# Swapping side chains on a minibinder for a RelE/ParE toxin

The starting design was a 67-residue minibinder modelled against a type II toxin-antitoxin system RelE/ParE family toxin from Bacteroidota, possibly one domain of it.

Target: MVVVWSKRARAALRKVHEYIAQESPKNAARVINEIIDTTLELPENPEKYPPDKYKKENDGKWRALEMYHYRVSYRIMPAEIRIVRLRHTSRTPLTY

Starting design: MSEELKEVLEEALEYIKSSPKYPPGNDEEDVKILFKLFDAGEASDEDPEAVADVIETITLFRKRRRR

Folding the sequences together gives this model.
Amino acid sequence: MVVVWSKRARAALRKVHEYIAQESPKNAARVINEIIDTTLELPENPEKYPPDKYKKENDGKWRALEMYHYRVSYRIMPAEIRIVRLRHTSRTPLTY
Amino acid sequence: MSEELKEVLEEALEYIKSSPKYPPGNDEEDVKILFKLFDAGEASDEDPEAVADVIETITLFRKRRRR
């Protein structure tokens, strides 16, 4: 089982890096690296984090973890963990 | 697989082999390499083997970082 970032999630991750780097390039790098490393642990325990309460009609395979005030949403699939969304937790939560 | 993708994968592999992961002063370079790999995977999204190679390279790269 591997971890795959969707195009939308990769774009969001790049924007998070750019935003933080305006104040601290070192902190931006640390945050990005910790988010990535945390997602790479998911194949060992895909259900470690709770179902994503913002996912409509969630069959229990759509999960979210929160770190550094970011919510990382992922989907458990047979061969991969797919990172589908990255949002700051202070933004209005949107359903999807 | 394009020559550009091969060069990115080889650059990442050489960085993995030659880079000490501790002390953690390489955080910024690790992020640069990560985004290069993301871009290479996106440019090659019509070639499943190329995409798989990128994902595998990211996985290897990040495992070494944690040691």
């Amino acid at each position: 089982m591997v971890v795959v970032w969707s195009k939308r999630a990769r774009a969001a991750l790049r924007k998070v890096h750019e935003y933080i780097a305006q104040e601290s390039p070192k902190n931006a790098a640390r945050v990005i690296n910790e988010i990535i490393d945390t997602t790479l642990e998911l194949p060992e325990n895909p259900e470690k984090y709770p179902p994503d309460k913002y996912k409509k009609e969630n069959d229990g395979k759509w999960r979210a973890l929160e770190m550094y005030h970011y919510r990382v949403s992922y989907r458990i699939m047979p061969a991969e963990i797919r990172i589908v969304r990255l949002r700051h937790t202070s933004r209005t939560p949107l359903t999807y | 697989m394009s020559e550009e993708l091969k060069e990115v994968l080889e650059e990442a592999l050489e960085y993995i082999k030659s880079s000490p992961k501790y002390p953690p002063g390489n955080d910024e370079e690790d992020v640069k390499i990560l985004f290069k790999l993301f871009d290479a995977g996106e440019a090659s999204d019509e070639d499943p083997e190329a995409v798989a190679d990128v994902i595998e390279t990211i996985t290897l790269f990040r495992k070494r970082r944690r040691r």

The binder's second helix laid V31, L34, F35 and F38 against a largely helical target surface including W5, L13, I32 and I36. Nearby, binder D39 and E42 paired with the target's basic K7, R10 and R14. From the third helix, R62 and R65 formed salt bridges with target D37.

All structures and outcomes here are computed predictions, plausible but unverified by experiment. Each candidate carried one swap in the incumbent, the best binder so far.

## Candidate 1: D30->G

The binder bearing D30->G was predicted to underperform the starting design. In helix 2, D30 had only grazed target N33. Glycine made no lasting contact, and binder D27 lost its backbone hydrogen bond to N33. Glycine's flexibility may have loosened the helix.

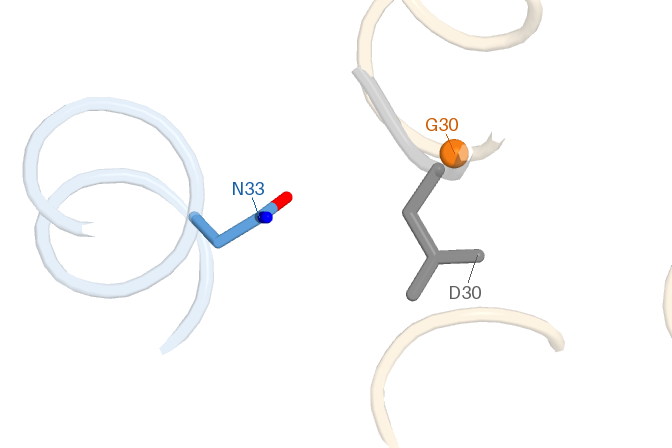
D30->G beside target N33, with the old side chain gray, the new orange and target residues blue. Dashes in these pictures mark polar contacts in a single prediction; only those that persist from model to model count as bonds in the text.

## Candidate 2: G41->I

With G41->I in place, the binder outperformed the incumbent in the predictions. Isoleucine reached from helix 2 to target R10, where glycine had offered nothing steady. Binder F38 gained target L13, and binder E46 paired with R10, while E42 traded target K7 for R14. Covering arginine's hydrocarbon stem plausibly helped. The swap was kept.

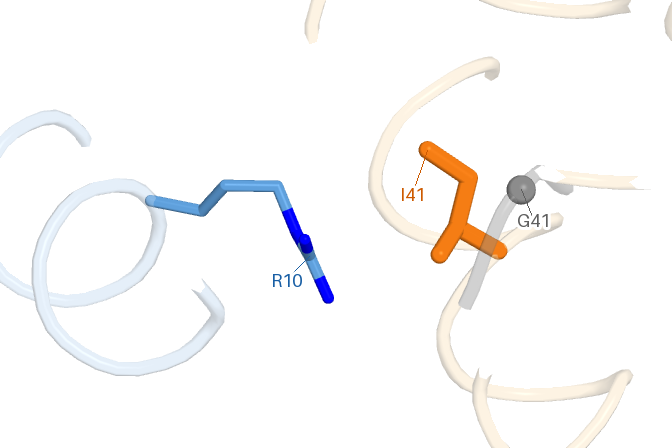
G41->I beside target R10.

## Candidate 3: E42->K

The computed verdict on E42->K was a large loss. This helix 2 glutamate had formed salt bridges with target R10 and R14; with lysine, the binder could not be placed reliably. A positive charge facing two arginines probably turned attraction into repulsion.

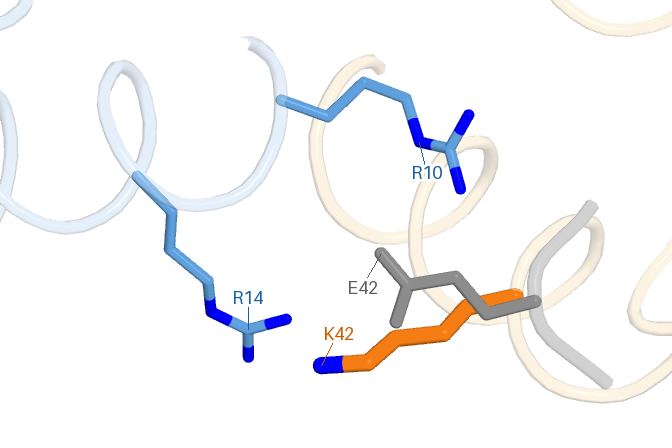
E42->K beside target R10 and R14.

## Candidate 4: E46->M

E46->M, in a binder loop, was predicted to disfavor binding. Glutamate had paired with target R10, whereas uncharged methionine found no stable partner. The missing salt bridge was the likely cost.

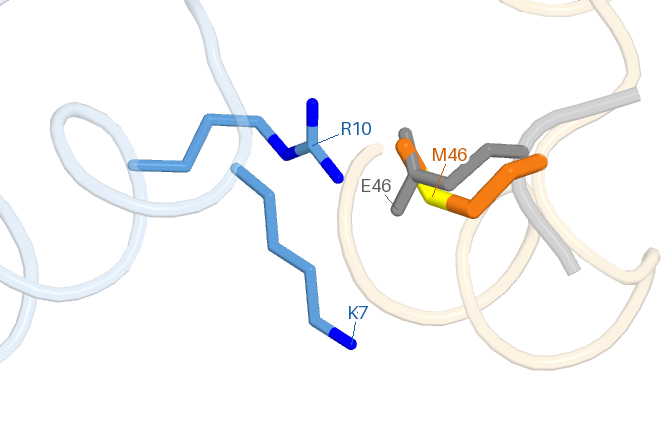
E46->M beside target K7 and R10.

## Candidate 5: F38->G

The binder bearing F38->G fell far below the incumbent in the predictions. From helix 2, the phenyl ring had rested against target W5, R10 and L13. Without it, no dependable pose emerged, suggesting that the ring anchored the helix.

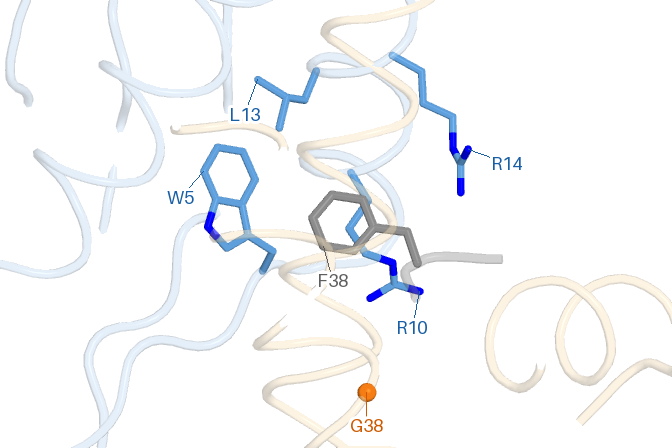
F38->G laid onto the earlier design's pose, with target W5, R10, L13 and R14.

## Candidate 6: T59->S

With T59->S in place, the binder was predicted to beat the incumbent. Threonine in helix 3 had lacked a steady partner, but the smaller serine hydrogen-bonded to target D37, perhaps because its hydroxyl could orient more freely.

Binder P48 and K63 gained contacts with target V4 and D37, respectively, and binder E49 approached the like-charged target E80. Binder I41 and E46 let go of target R10, and E42 of target R14, so the new hydrogen bond may not explain everything. The swap was kept.

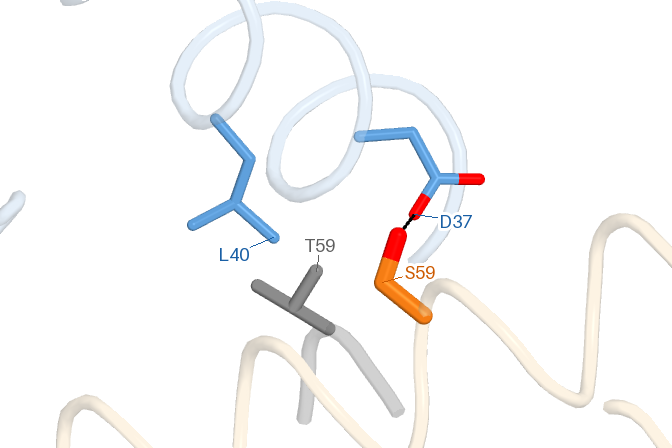
T59->S with target D37 and L40, the old binder laid onto the new pose.

## Candidate 7: E28->Q

For E28->Q, the predicted verdict was a large loss. Both side chains lay against target A29 from helix 2. Elsewhere, binder V31 gained target H17 and binder F38 lost target W5. That loss may have mattered, but the local contacts did not explain the drop.

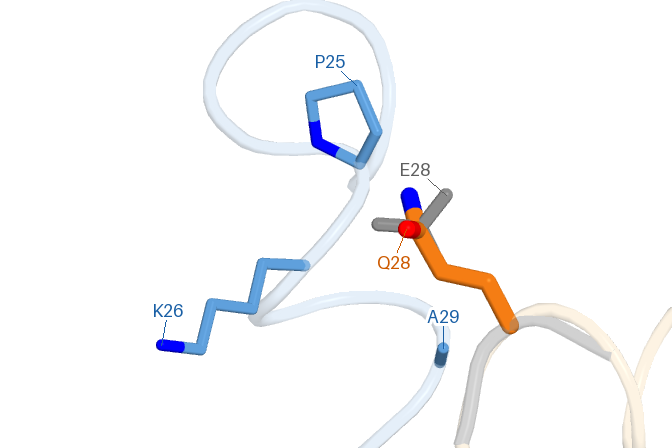
E28->Q beside target P25, K26 and A29.

## Candidate 8: F38->I

F38->I strongly disfavored modelled binding. Packing against target W5, R10 and L13 gave way to an uncertain pose. Isoleucine is hydrophobic but shorter and branched near the backbone, so greasiness alone apparently could not replace the flat ring.

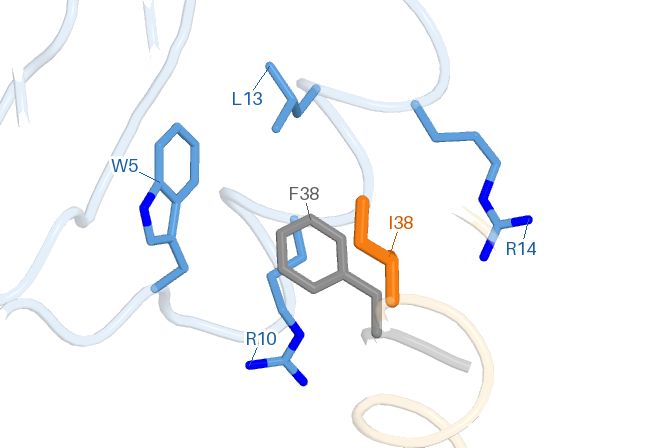
F38->I beside target W5, R10, L13 and R14.

## Candidate 9: K63->R

The binder bearing K63->R was predicted to trail the incumbent. Lysine in helix 3 had leaned on target D37; arginine held no steady contact, although binder E28 gained target K26. Since the charge was unchanged, shape may have made the difference.

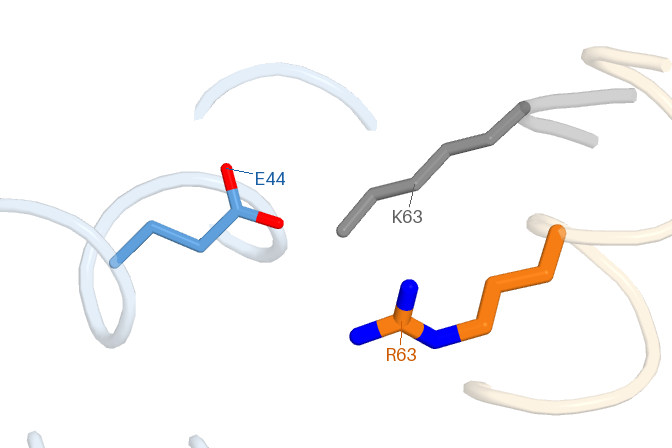
K63->R with target E44, the old binder laid onto the new pose.

## Candidate 10: A52->G

With A52->G in place, the binder's computed performance fell sharply. Alanine had brushed target V2 and V3, and glycine brushed only V3. Binder E49 left target E80, but binder R62 lost its hydrogen bond to target N33. Alanine favors helices far more than glycine does, so helix 3 may have become less stable.

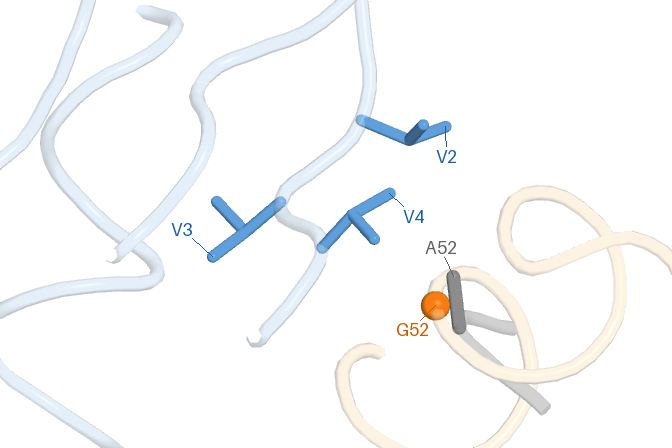
A52->G beside target V2, V3 and V4.

## Candidate 11: F38->W

The computed verdict on F38->W was a heavy loss. Tryptophan retained target W5, R10 and L13 and added I36. Other contacts formed too, though binder F35 lost target L13. The larger ring may have crowded its neighbor; more contacts need not mean a better fit.

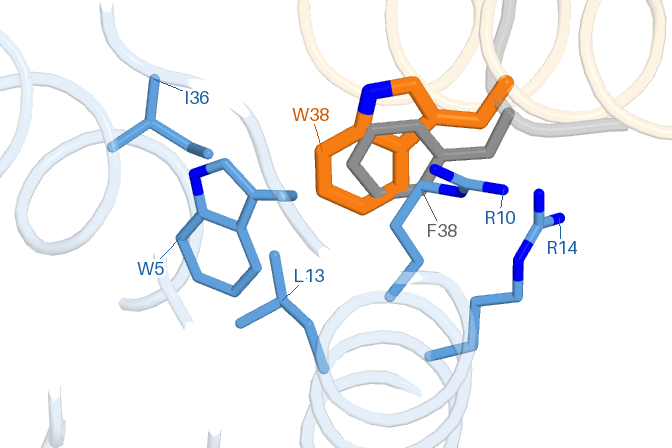
F38->W beside target W5, R10, L13, R14 and I36.

## Candidate 12: F38->H

F38->H was predicted to disfavor binding severely. The binder found no convincing placement. Histidine is aromatic, but its smaller, polar ring probably suited target W5, L13 and the stem of R10 poorly.

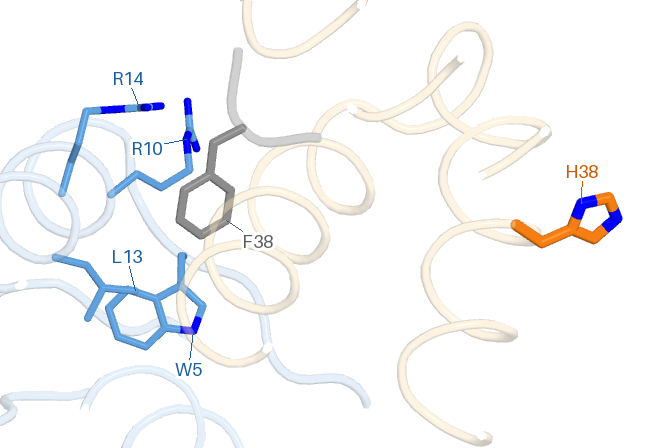
F38->H laid onto the earlier design's pose, with target W5, R10, L13 and R14.

## Candidate 13: E49->P

The binder bearing E49->P was predicted to outperform the incumbent. Glutamate had touched target V2 and V4 but sat near the acidic E80. Proline made no lasting contact, and binder P48 also left V4, while binder E28 gained target K26 and I41 regained target R10. Removing repulsion plausibly helped, and this position lay at the start of helix 3, where proline is often tolerated. The swap was kept.

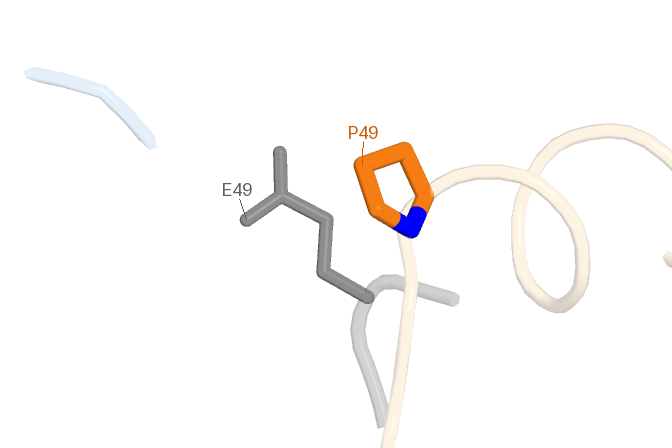
E49->P, the old binder laid onto the new pose, with no target residue close enough to draw.

## Candidate 14: F38->L

With F38->L in place, the binder was predicted to fall far short of the incumbent. Leucine kept target R10 but lost W5 and L13. Binder V51 replaced I41 against R10, and E42 switched from target K7 to R14. Like the other replacements here, leucine seemed unable to reproduce phenylalanine's combination of size, flatness and hydrophobicity.

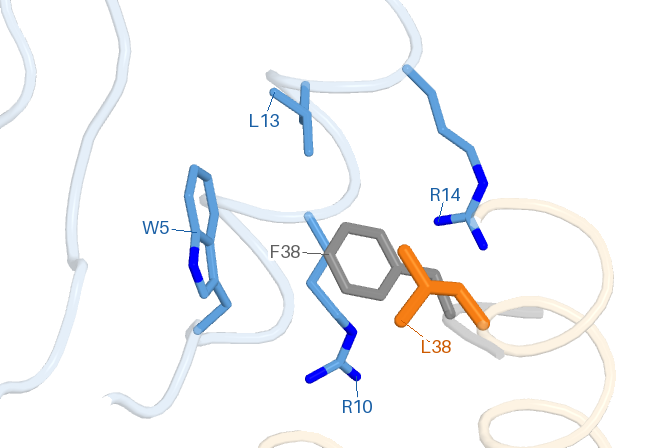
F38->L beside target W5, R10, L13 and R14.

## Candidate 15: L34->R

For L34->R, the predicted verdict was a loss. Arginine preserved this helix 2 position's contact with target I36, adding a hydrogen bond to N33 and a salt bridge to D37. However, binder R62 and R66 lost their respective bonds to those same residues, and I41 left target R10. The newcomer seemingly competed for partners already taken.

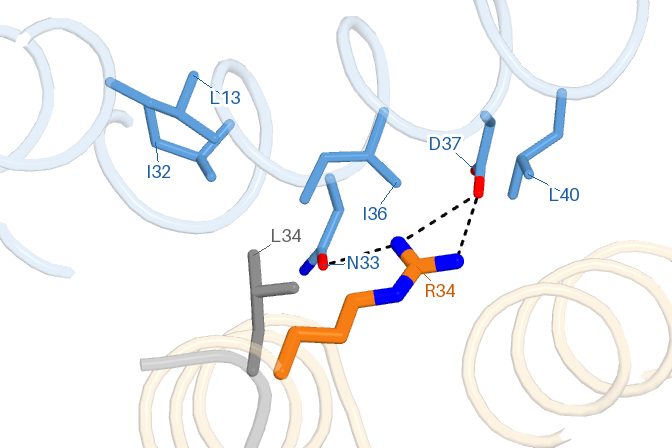
L34->R beside target L13, I32, N33, I36, D37 and L40.

## Candidate 16: E28->Q

On this incumbent, E28->Q had a roughly neutral influence on predicted binding and was not kept. Glutamine, like glutamate, lay against target K26 and A29, and no other contacts changed. The same swap had been costly before E49->P, so its effect appeared to depend on the surrounding design.

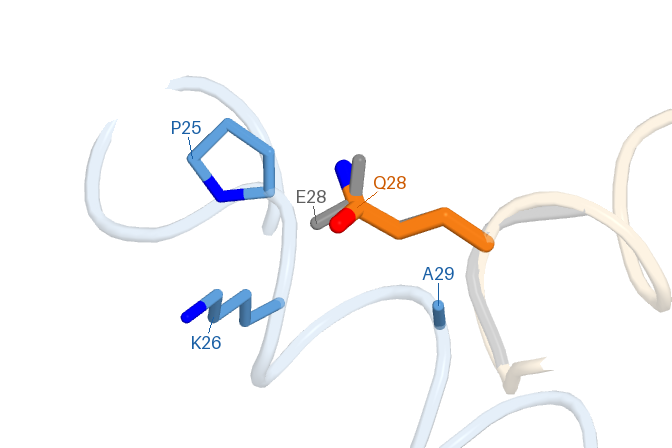
E28->Q beside target P25, K26 and A29.

## Candidate 17: I41->W

The binder bearing I41->W was predicted to underperform the incumbent by a wide margin. Tryptophan kept target R10 and added V4, while binder V31 reached target H17 and binder K63 paired with target E41. These gains left the drop unexplained, though tryptophan may have been too bulky.

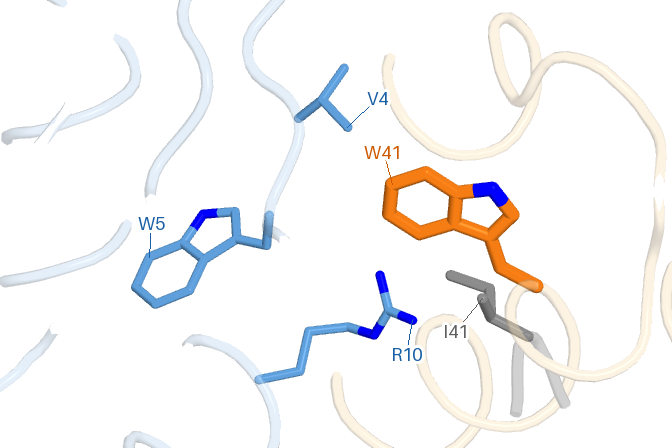
I41->W beside target V4, W5 and R10.

## The final design

Candidate 13, carrying G41->I/T59->S/E49->P, was the overall best. It was predicted to be far better than the start, with a confidently modelled interface.

Final design: MSEELKEVLEEALEYIKSSPKYPPGNDEEDVKILFKLFDAIEASDEDPPAVADVIETISLFRKRRRR

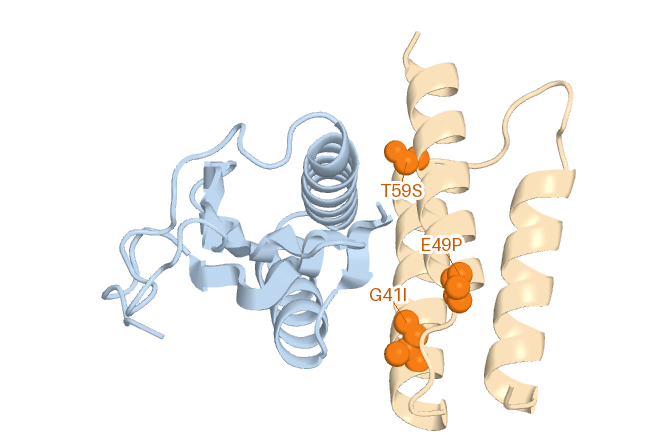
The final complex, target pale blue and binder pale orange, with side chains changed from the start as orange spheres.

## What this target wants from a binder

The predictions favored a hydrophobic face on binder helix 2, built from V31, L34, F35 and especially F38, where every replacement tried fared far worse. At binder position 41, isoleucine beat both glycine and tryptophan.

Around that face, they favored complementary polar groups: acidic binder D39 and E42 toward target K7, R10 and R14, and binder S59, R62 and R66 toward target D37, with binder D27 and R62 hydrogen-bonding to target N33. At binder position 49, proline was preferred to an acid near target E80.

They disfavored glycine at the binder's helical positions 30 and 52, charge reversal at 42, methionine for the acid at 46, and arginine at 34 or 63.